# Designing a minibinder for LptA

The target is the lipopolysaccharide export system protein LptA from Alcaligenaceae.

Target sequence: MKKRILLPLSLCLSFFSVFAPAQTIEPDTVILSDTLDYDDIKRQSIFSGNVILTRGNLDLRADRVEVNEQADGSQLAIATVKTSARVQARQETPEKFEVIKGESLRAEYHSGTEQLVLIGQAVLTRTICGKTIDSIRGERVVYNKKSDTYQALGGPQSADSQKRVRSIARPRAHIERAIAECKQKSN

Starting binder sequence: MRRREAKVMLLLTPRGAFLRFEFSDGEVDEAYIPRGASRRERRRLLLRLARRLARKGIPARLRPPRPS

In silico complex, binder last:
């Protein structure tokens, strides 16, 4: 039998003040590759060959990832690929049954802001239970996980054939049906 | 070529960085660099790891800080 210790709401508020919000545990960053070039003076690590970066529900795959430690202790990861390949990014939000997938010639991940930037032939898609709900094509696509928003710019290296931003979004009813179907399967 | 293959892992935590080289035969070489480690301590840890990797022919470059 579990013991339940109920604190008065006023006492919880006092303890909440003591626990100031600066104590959130950040997920670990794990980077796998074939080779590493580590420079302690520059606070820089260069991973090459079959690179996989994982952090929480983020998965980023490239031919090369450069990680730079910022002054605030966060990391900037810069991912690139060889000719004809694409950087592949995947971000899961299991509580929403959502997967964000991205590809581009270059990607930048800012761990402090949880911002993913796709650069060059950039494509971002959002799926729910494997069904595509939204997609964006551009030269530069920025996904911000904290606000669950994305922005895009067109240009010469856009994934859109007319060098613009191309956005496709499903109607709300379609999205709601996909969510409902997902919940039925998870039961 | 007779070079051994290794998977390189960097684990970044709030307390420090963990460098790990895992070989196909299951051997592991690793170093832990605490976040607050002095320049001298970082140099020592990185040089020890670099020497072990060099003996095994691993394609890695570790540039430790210069002595103070």
């Amino acid at each position: 039998m579990k013991k339940r210790i109920l604190l008065p709401l006023s006492l919880c508020l006092s303890f909440f003040s003591v626990f100031a919000p600066a104590q959130t545990i950040e997920p670990d960053t794990v980077i796998l590759s074939d080779t590493l070039d580590y420079d302690d003076i520059k606070r820089q690590s260069i991973f090459s060959g079959n690179v996989i970066l994982t952090r929480g529900n983020l998965d980023l795959r490239a031919d090369r990832v450069e990680v730079n430690e910022q002054a605030d202790g966060s990391q900037l990861a810069i991912a690139t690929v060889k000719t004809s390949a694409r950087v592949q990014a995947r971000q899961e939000t299991p509580e929403k049954f959502e997967v964000i997938k991205g590809e581009s010639l270059r990607a930048e991940y800012h761990s402090g802001t949880e911002q993913l930037v796709l650069i060059g032939q950039a494509v971002l898609t959002r799926t729910i239970c494997g069904k595509t709900i939204d997609s964006i094509r551009g030269e530069r696509v920025v996904y911000n996980k904290k606000s669950d928003t994305y922005q895009a710019l067109g240009g010469p290296q856009s994934a859109d054939s007319q060098k613009r931003v191309r956005s496709i979004a499903r109607p709300r009813a379609h999205i709601e049906r996909a969510i409902a179907e997902c919940k039925q399967k998870s039961n | 070529m007779r070079r051994r293959e290794a998977k390189v892992m960097l684990l970044l935590t709030p307390r420090g960085a963990f460098l790990r080289f895992e070989f196909s035969d299951g051997e592991v070489d690793e170093a832990y660099i605490p976040r607050g480690a002095s320049r001298r301590e970082r140099r020592r840890l990185l040089l020890r790891l670099a020497r072990r990797l060099a003996r095994k022919g691993i394609p890695a470059r570790l540039r430790p800080p210069r002595p103070s």

All structures and binding outcomes here are computed predictions, not measurements.

## Step 1. Arg42Ile + Leu62Tyr

In the binder's first helix, Arg42 forms a salt bridge with target Asp40, near target Arg43. Leu62, in strand 4, grazes target Leu36 and Tyr38. What happens when both are replaced?

Prediction: Computed binding goes down, and the binder cannot be placed reliably. Losing the salt bridge may contribute, but the two mutations cannot be judged separately.

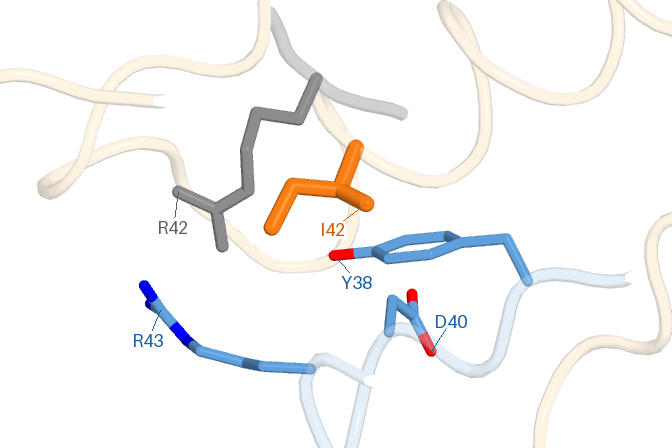
Arg42Ile, with the old side chain in gray, the new one in orange, and target Tyr38, Asp40 and Arg43 in blue. In every panel, a dashed line is a polar contact in that particular model; the text goes by what most predictions agree on, which may be fewer bonds.

## Step 2. Glu30Gln

Binder Glu30, in strand 3, has no lasting contact with LptA. Does its charge matter?

Prediction: The modelled interface fares about the same. Gln30 also stays clear of the target, though binder Arg42 loses its packing against target Asp40. The starting design remains the template, the best design so far.

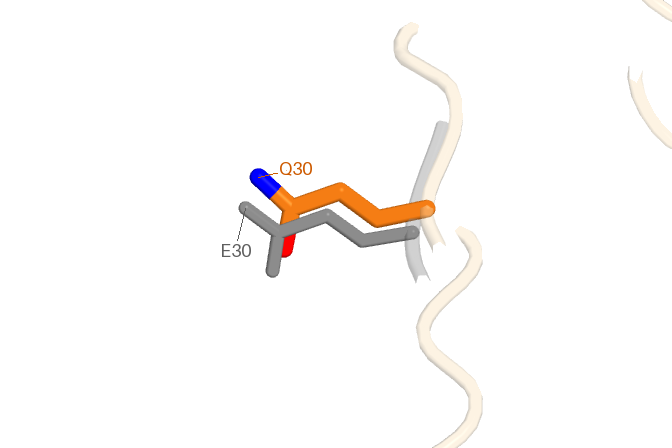
Glu30Gln, with no target residue near enough to draw.

## Step 3. Arg63Glu

Arg63, in binder strand 4, forms a salt bridge with target Asp37, rests against target Asp39, and makes backbone hydrogen bonds to target Tyr38 and Asp40. What does reversing its charge do?

Prediction: The mutation is predicted to destabilize the complex. No dependable binding mode emerges, probably because the three aspartates repel glutamate.

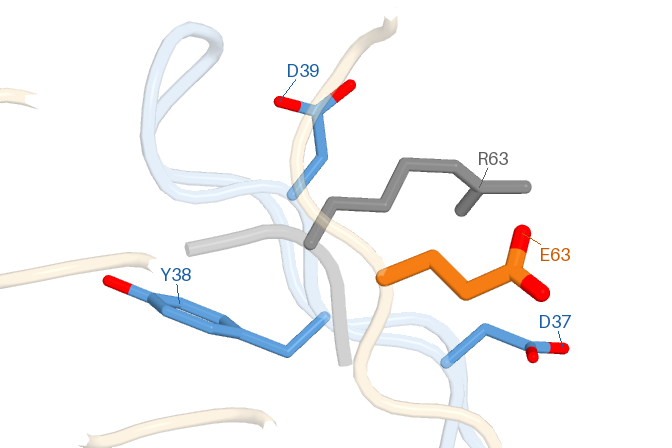
Arg63Glu beside target Asp37, Tyr38 and Asp39.

## Step 4. Leu10Lys

In binder strand 1, Leu10 pairs its backbone with target Ile31 and lies against target Phe47. How does lysine compare?

Prediction: Computed binding goes up sharply, and this variant becomes the template. Lys10 keeps both contacts and adds a hydrogen bond to target Ser45, while binder Arg42 loses its packing against target Asp40. Lysine likely suits this spot because its hydrocarbon stem covers the ring while its amine reaches the hydroxyl.

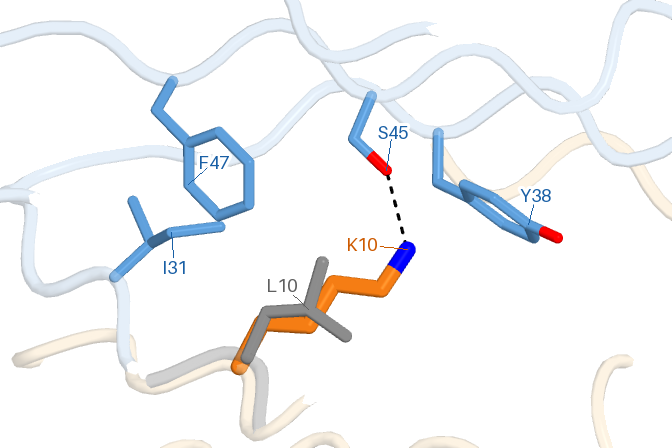
Leu10Lys among target Ile31, Tyr38, Ser45 and Phe47.

## Step 5. Lys7Arg + Met9Glu

On the same binder strand, Lys7 brushes target Ser33, and Met9 sits against target Val30 and Leu32. How does this pair of mutations fare?

Prediction: The modelled interface deteriorates. Arg7 skims target Leu32 and Ser33, and Glu9 keeps methionine's neighbours. Elsewhere, binder Arg61 gains a salt bridge to target Asp37, and binder Arg66 leaves target Ile41. A carboxylate on a hydrophobic patch is a plausible cost, though neither mutation is tested alone.

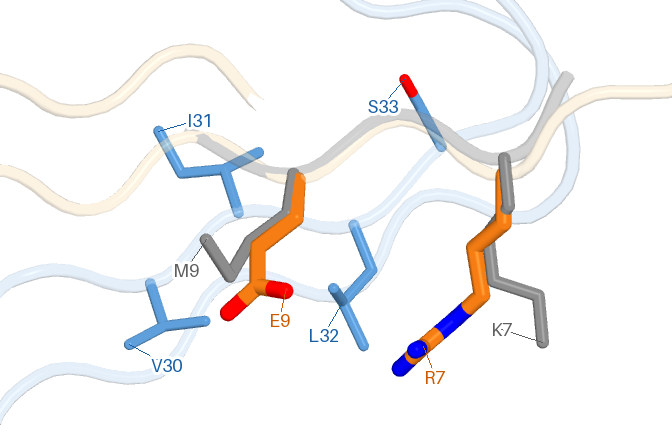
Lys7Arg + Met9Glu along target Val30, Ile31, Leu32 and Ser33.

## Step 6. Leu12Ile

Binder Leu12, also in strand 1, makes a backbone hydrogen bond to target Thr29 and nestles against it and target Gln75. Does moving the side chain's branch make a difference?

Prediction: The swap is predicted to stabilize the complex and joins the template. The contacts are unchanged and do not explain the gain. Isoleucine's preference for β-strands may help.

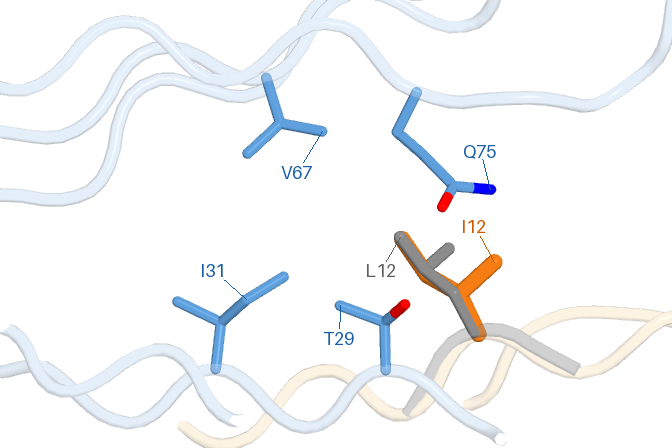
Leu12Ile near target Thr29, Ile31, Val67 and Gln75.

## Step 7. Arg42Glu

The template's helical Arg42 still forms its salt bridge with target Asp40. What does glutamate do here?

Prediction: Computed binding goes down steeply, leaving the binder's placement uncertain. Attraction to target Asp40 probably turns into repulsion, consistent with the milder loss when neutral isoleucine occupies this position in step 1.

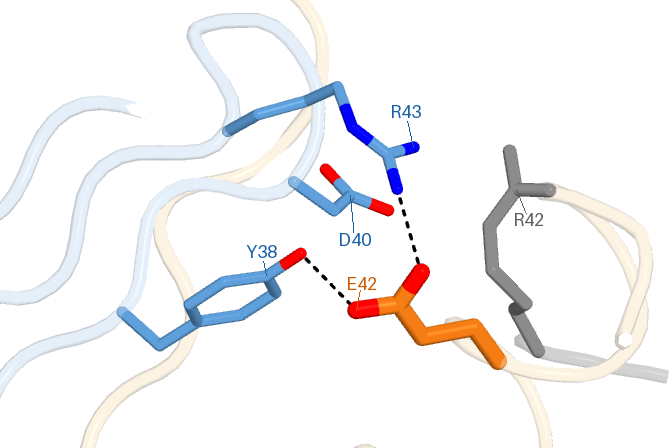
Arg42Glu beside target Tyr38, Asp40 and Arg43.

## Step 8. Lys10Val + Ile12Gln

The side chain of binder Lys10 meets target Ser45 and Phe47, and that of Ile12 meets target Thr29 and Gln75. What if the polar group moves from position 10 to 12?

Prediction: Predicted affinity decreases. Backbone pairing survives and Val10 still touches target Phe47, but the bond to target Ser45 disappears. Gln12 trades its packing for a hydrogen bond to target Gln75, and binder Leu19 reaches target Leu36. These gains apparently fail to cover the losses, and either mutation could be responsible.

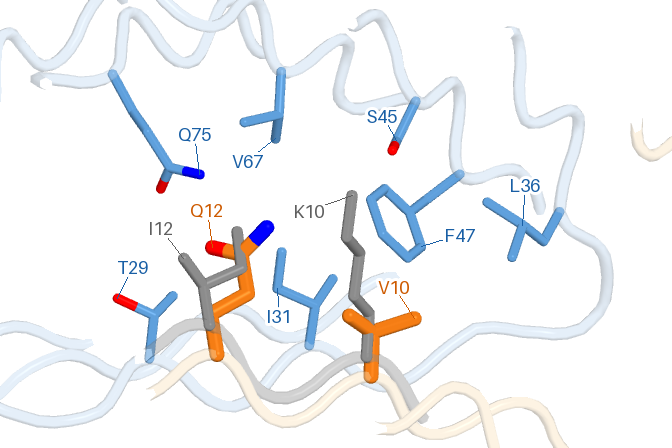
Lys10Val + Ile12Gln with target residues including Thr29, Ser45, Phe47 and Gln75.

## Step 9. Thr13Val

Thr13, in binder strand 1, leans on target Asp28. Valine has nearly the same shape, with a methyl in place of the hydroxyl. How do they compare?

Prediction: The modelled interface deteriorates greatly, and no trustworthy arrangement is found. A hydroxyl may suit the acidic neighbour better, although the template shows no hydrogen bond between them.

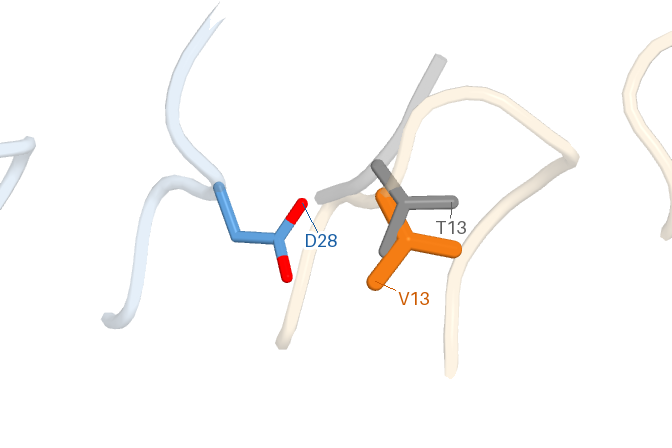
Thr13Val near target Asp28, with the variant overlaid on the template's pose.

## Step 10. Met9Ile

Binder Met9 covers target Val30 and Leu32. What does a shorter, branched hydrophobic residue change?

Prediction: Predicted affinity holds roughly steady, so the template keeps methionine. Ile9 touches only target Leu32, suggesting that this position tolerates some variation in hydrophobic shape.

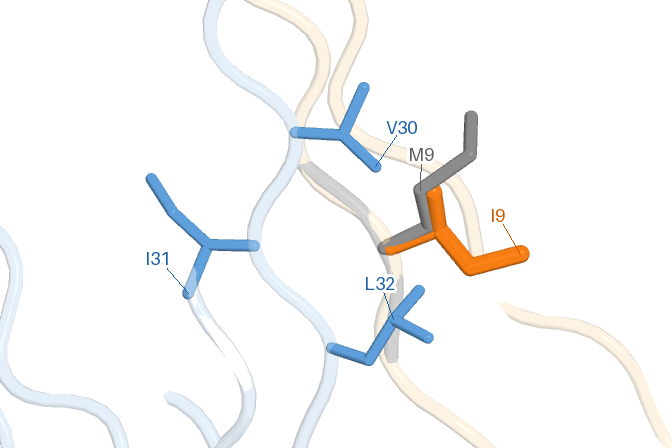
Met9Ile beside target Val30, Ile31 and Leu32.

## Step 11. Phe21Leu

From binder strand 2, Phe21 reaches target Leu36. What follows when leucine replaces the ring?

Prediction: This is predicted to destabilize the complex severely. Leu21 makes no persistent target contact. The larger ring probably fills space that leucine cannot, and may also support the binder's fold.

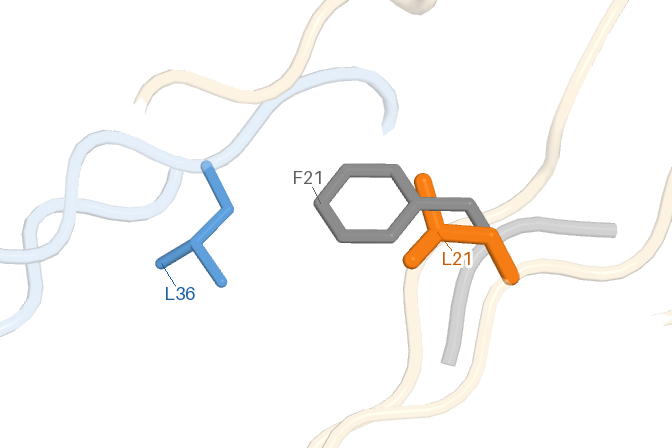
Phe21Leu near target Leu36.

## Step 12. Phe18Leu

Phe18 lies on that same binder strand, without a consistent partner on LptA. What does the same substitution do here?

Prediction: Computed binding goes up, and Leu18 enters the template. It has no regular target contact either, so the cause is unclear, perhaps a change in the binder's own packing.

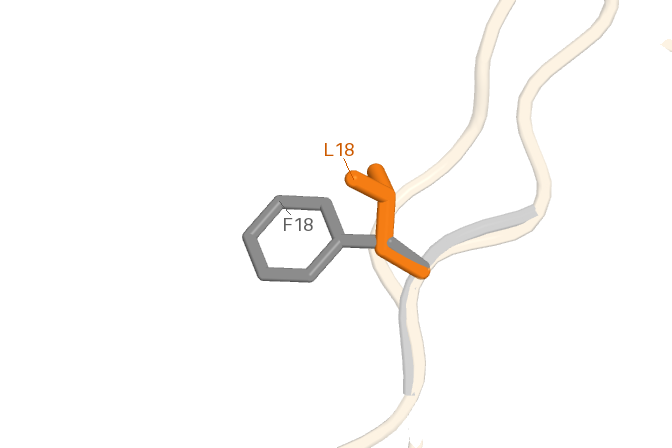
Phe18Leu, with no target residue within drawing range.

## Step 13. Pro65Met

Binder Pro65, in the loop after strand 4, rests on target Asp40. How does a longer, flexible side chain fare?

Prediction: Predicted affinity decreases markedly, and the complex has no well-defined arrangement. Proline's rigidity may hold this stretch in shape against the target.

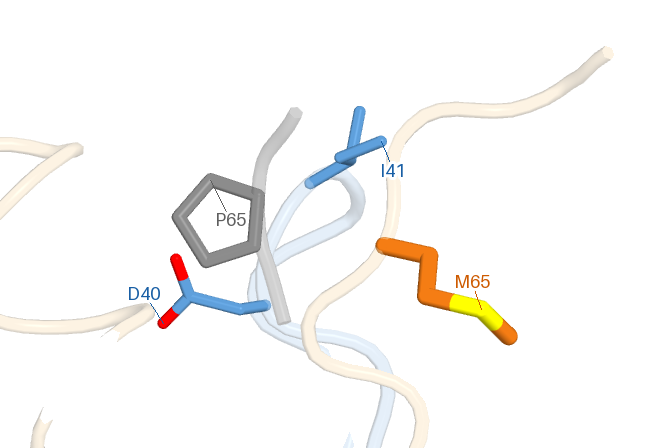
Pro65Met near target Asp40 and Ile41, with the variant overlaid on the template's pose.

## Step 14. Ala17Phe + Arg35Lys

Ala17, in binder strand 2, makes no sustained target contact, while Arg35, in a binder loop, lightly touches target Glu69 and Gly73. What comes of changing both?

Prediction: The modelled interface improves, and both mutations pass into the template. Phe17 settles against target Tyr38, binder Leu19 gains contact with target Leu36 and Tyr38, and Lys35 has no regular target partner. The added hydrophobic packing is a plausible reason, but neither mutation can be credited alone.

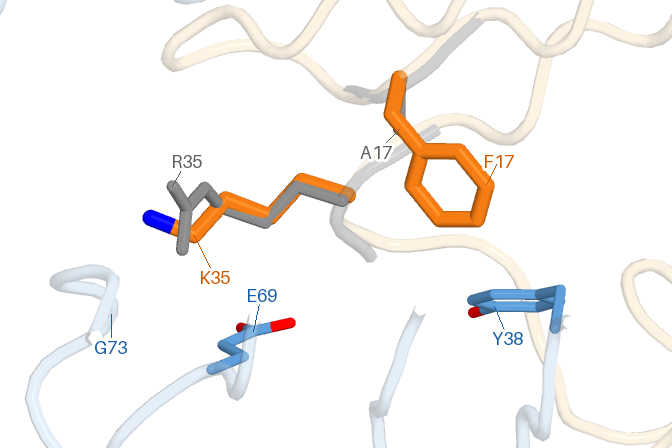
Ala17Phe + Arg35Lys with target Tyr38, Glu69 and Gly73.

## Step 15. Leu11Val

Leu11, in binder strand 1, lies against target Asp28. Does shortening it matter?

Prediction: Computed binding is essentially unchanged, and the template keeps leucine. Val11 touches target Val30 instead, so one contact may offset the other.

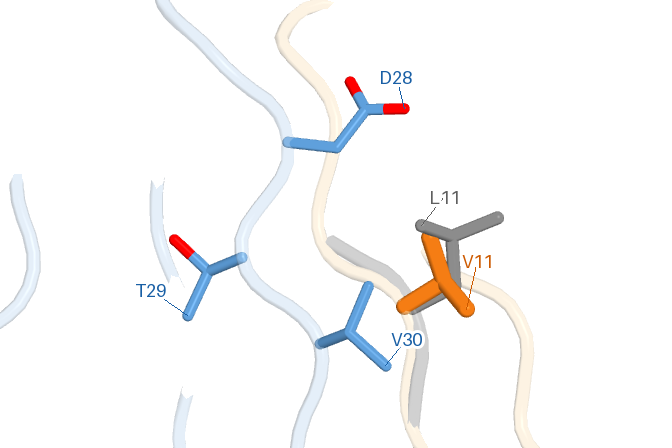
Leu11Val beside target Asp28, Thr29 and Val30.

## The resulting design

The best design carries Leu10Lys + Leu12Ile + Ala17Phe + Phe18Leu + Arg35Lys, and its predicted binding is far better than that of the starting binder.

Its sequence: MRRREAKVMKLITPRGFLLRFEFSDGEVDEAYIPKGASRRERRRLLLRLARRLARKGIPARLRPPRPS

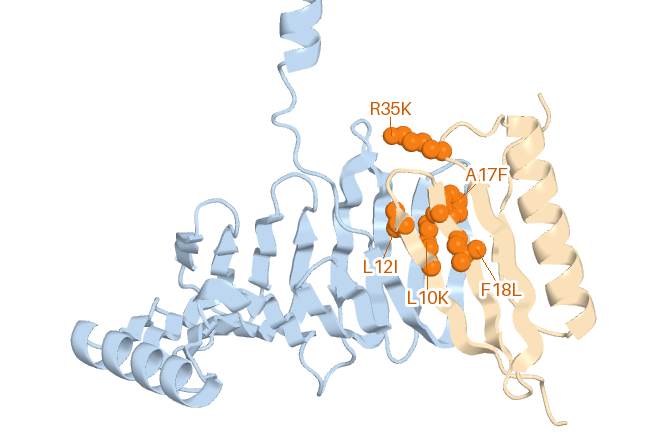
The whole complex, with LptA in pale blue, the binder in pale orange and side chains that differ from the start as orange spheres.

## What LptA wants from a binder

The predictions favor two stretches of backbone pairing: binder positions 8, 10 and 12 with target Ser33, Ile31 and Thr29, and binder positions 61 and 63 with target Tyr38 and Asp40.

Along the binder's first strand, they favor lysine at 10, spanning target Phe47 and Ser45, with isoleucine at 12 and threonine at 13. Positions 9 and 11 each accept a second hydrophobic shape. In strand 2, they favor phenylalanine at 21 and leucine at 18, and the best model covers target Leu36 and Tyr38 with binder Phe17 and Leu19. Facing the acidic run of target Asp37, Asp39 and Asp40, they favor arginine at binder positions 42 and 63 and proline at 65.

The models argue against glutamate at 42 or 63, valine at 13, leucine at 21 and methionine at 65. They also disfavor an acid at 9, valine at 10 and glutamine at 12, though that evidence comes only from paired mutations.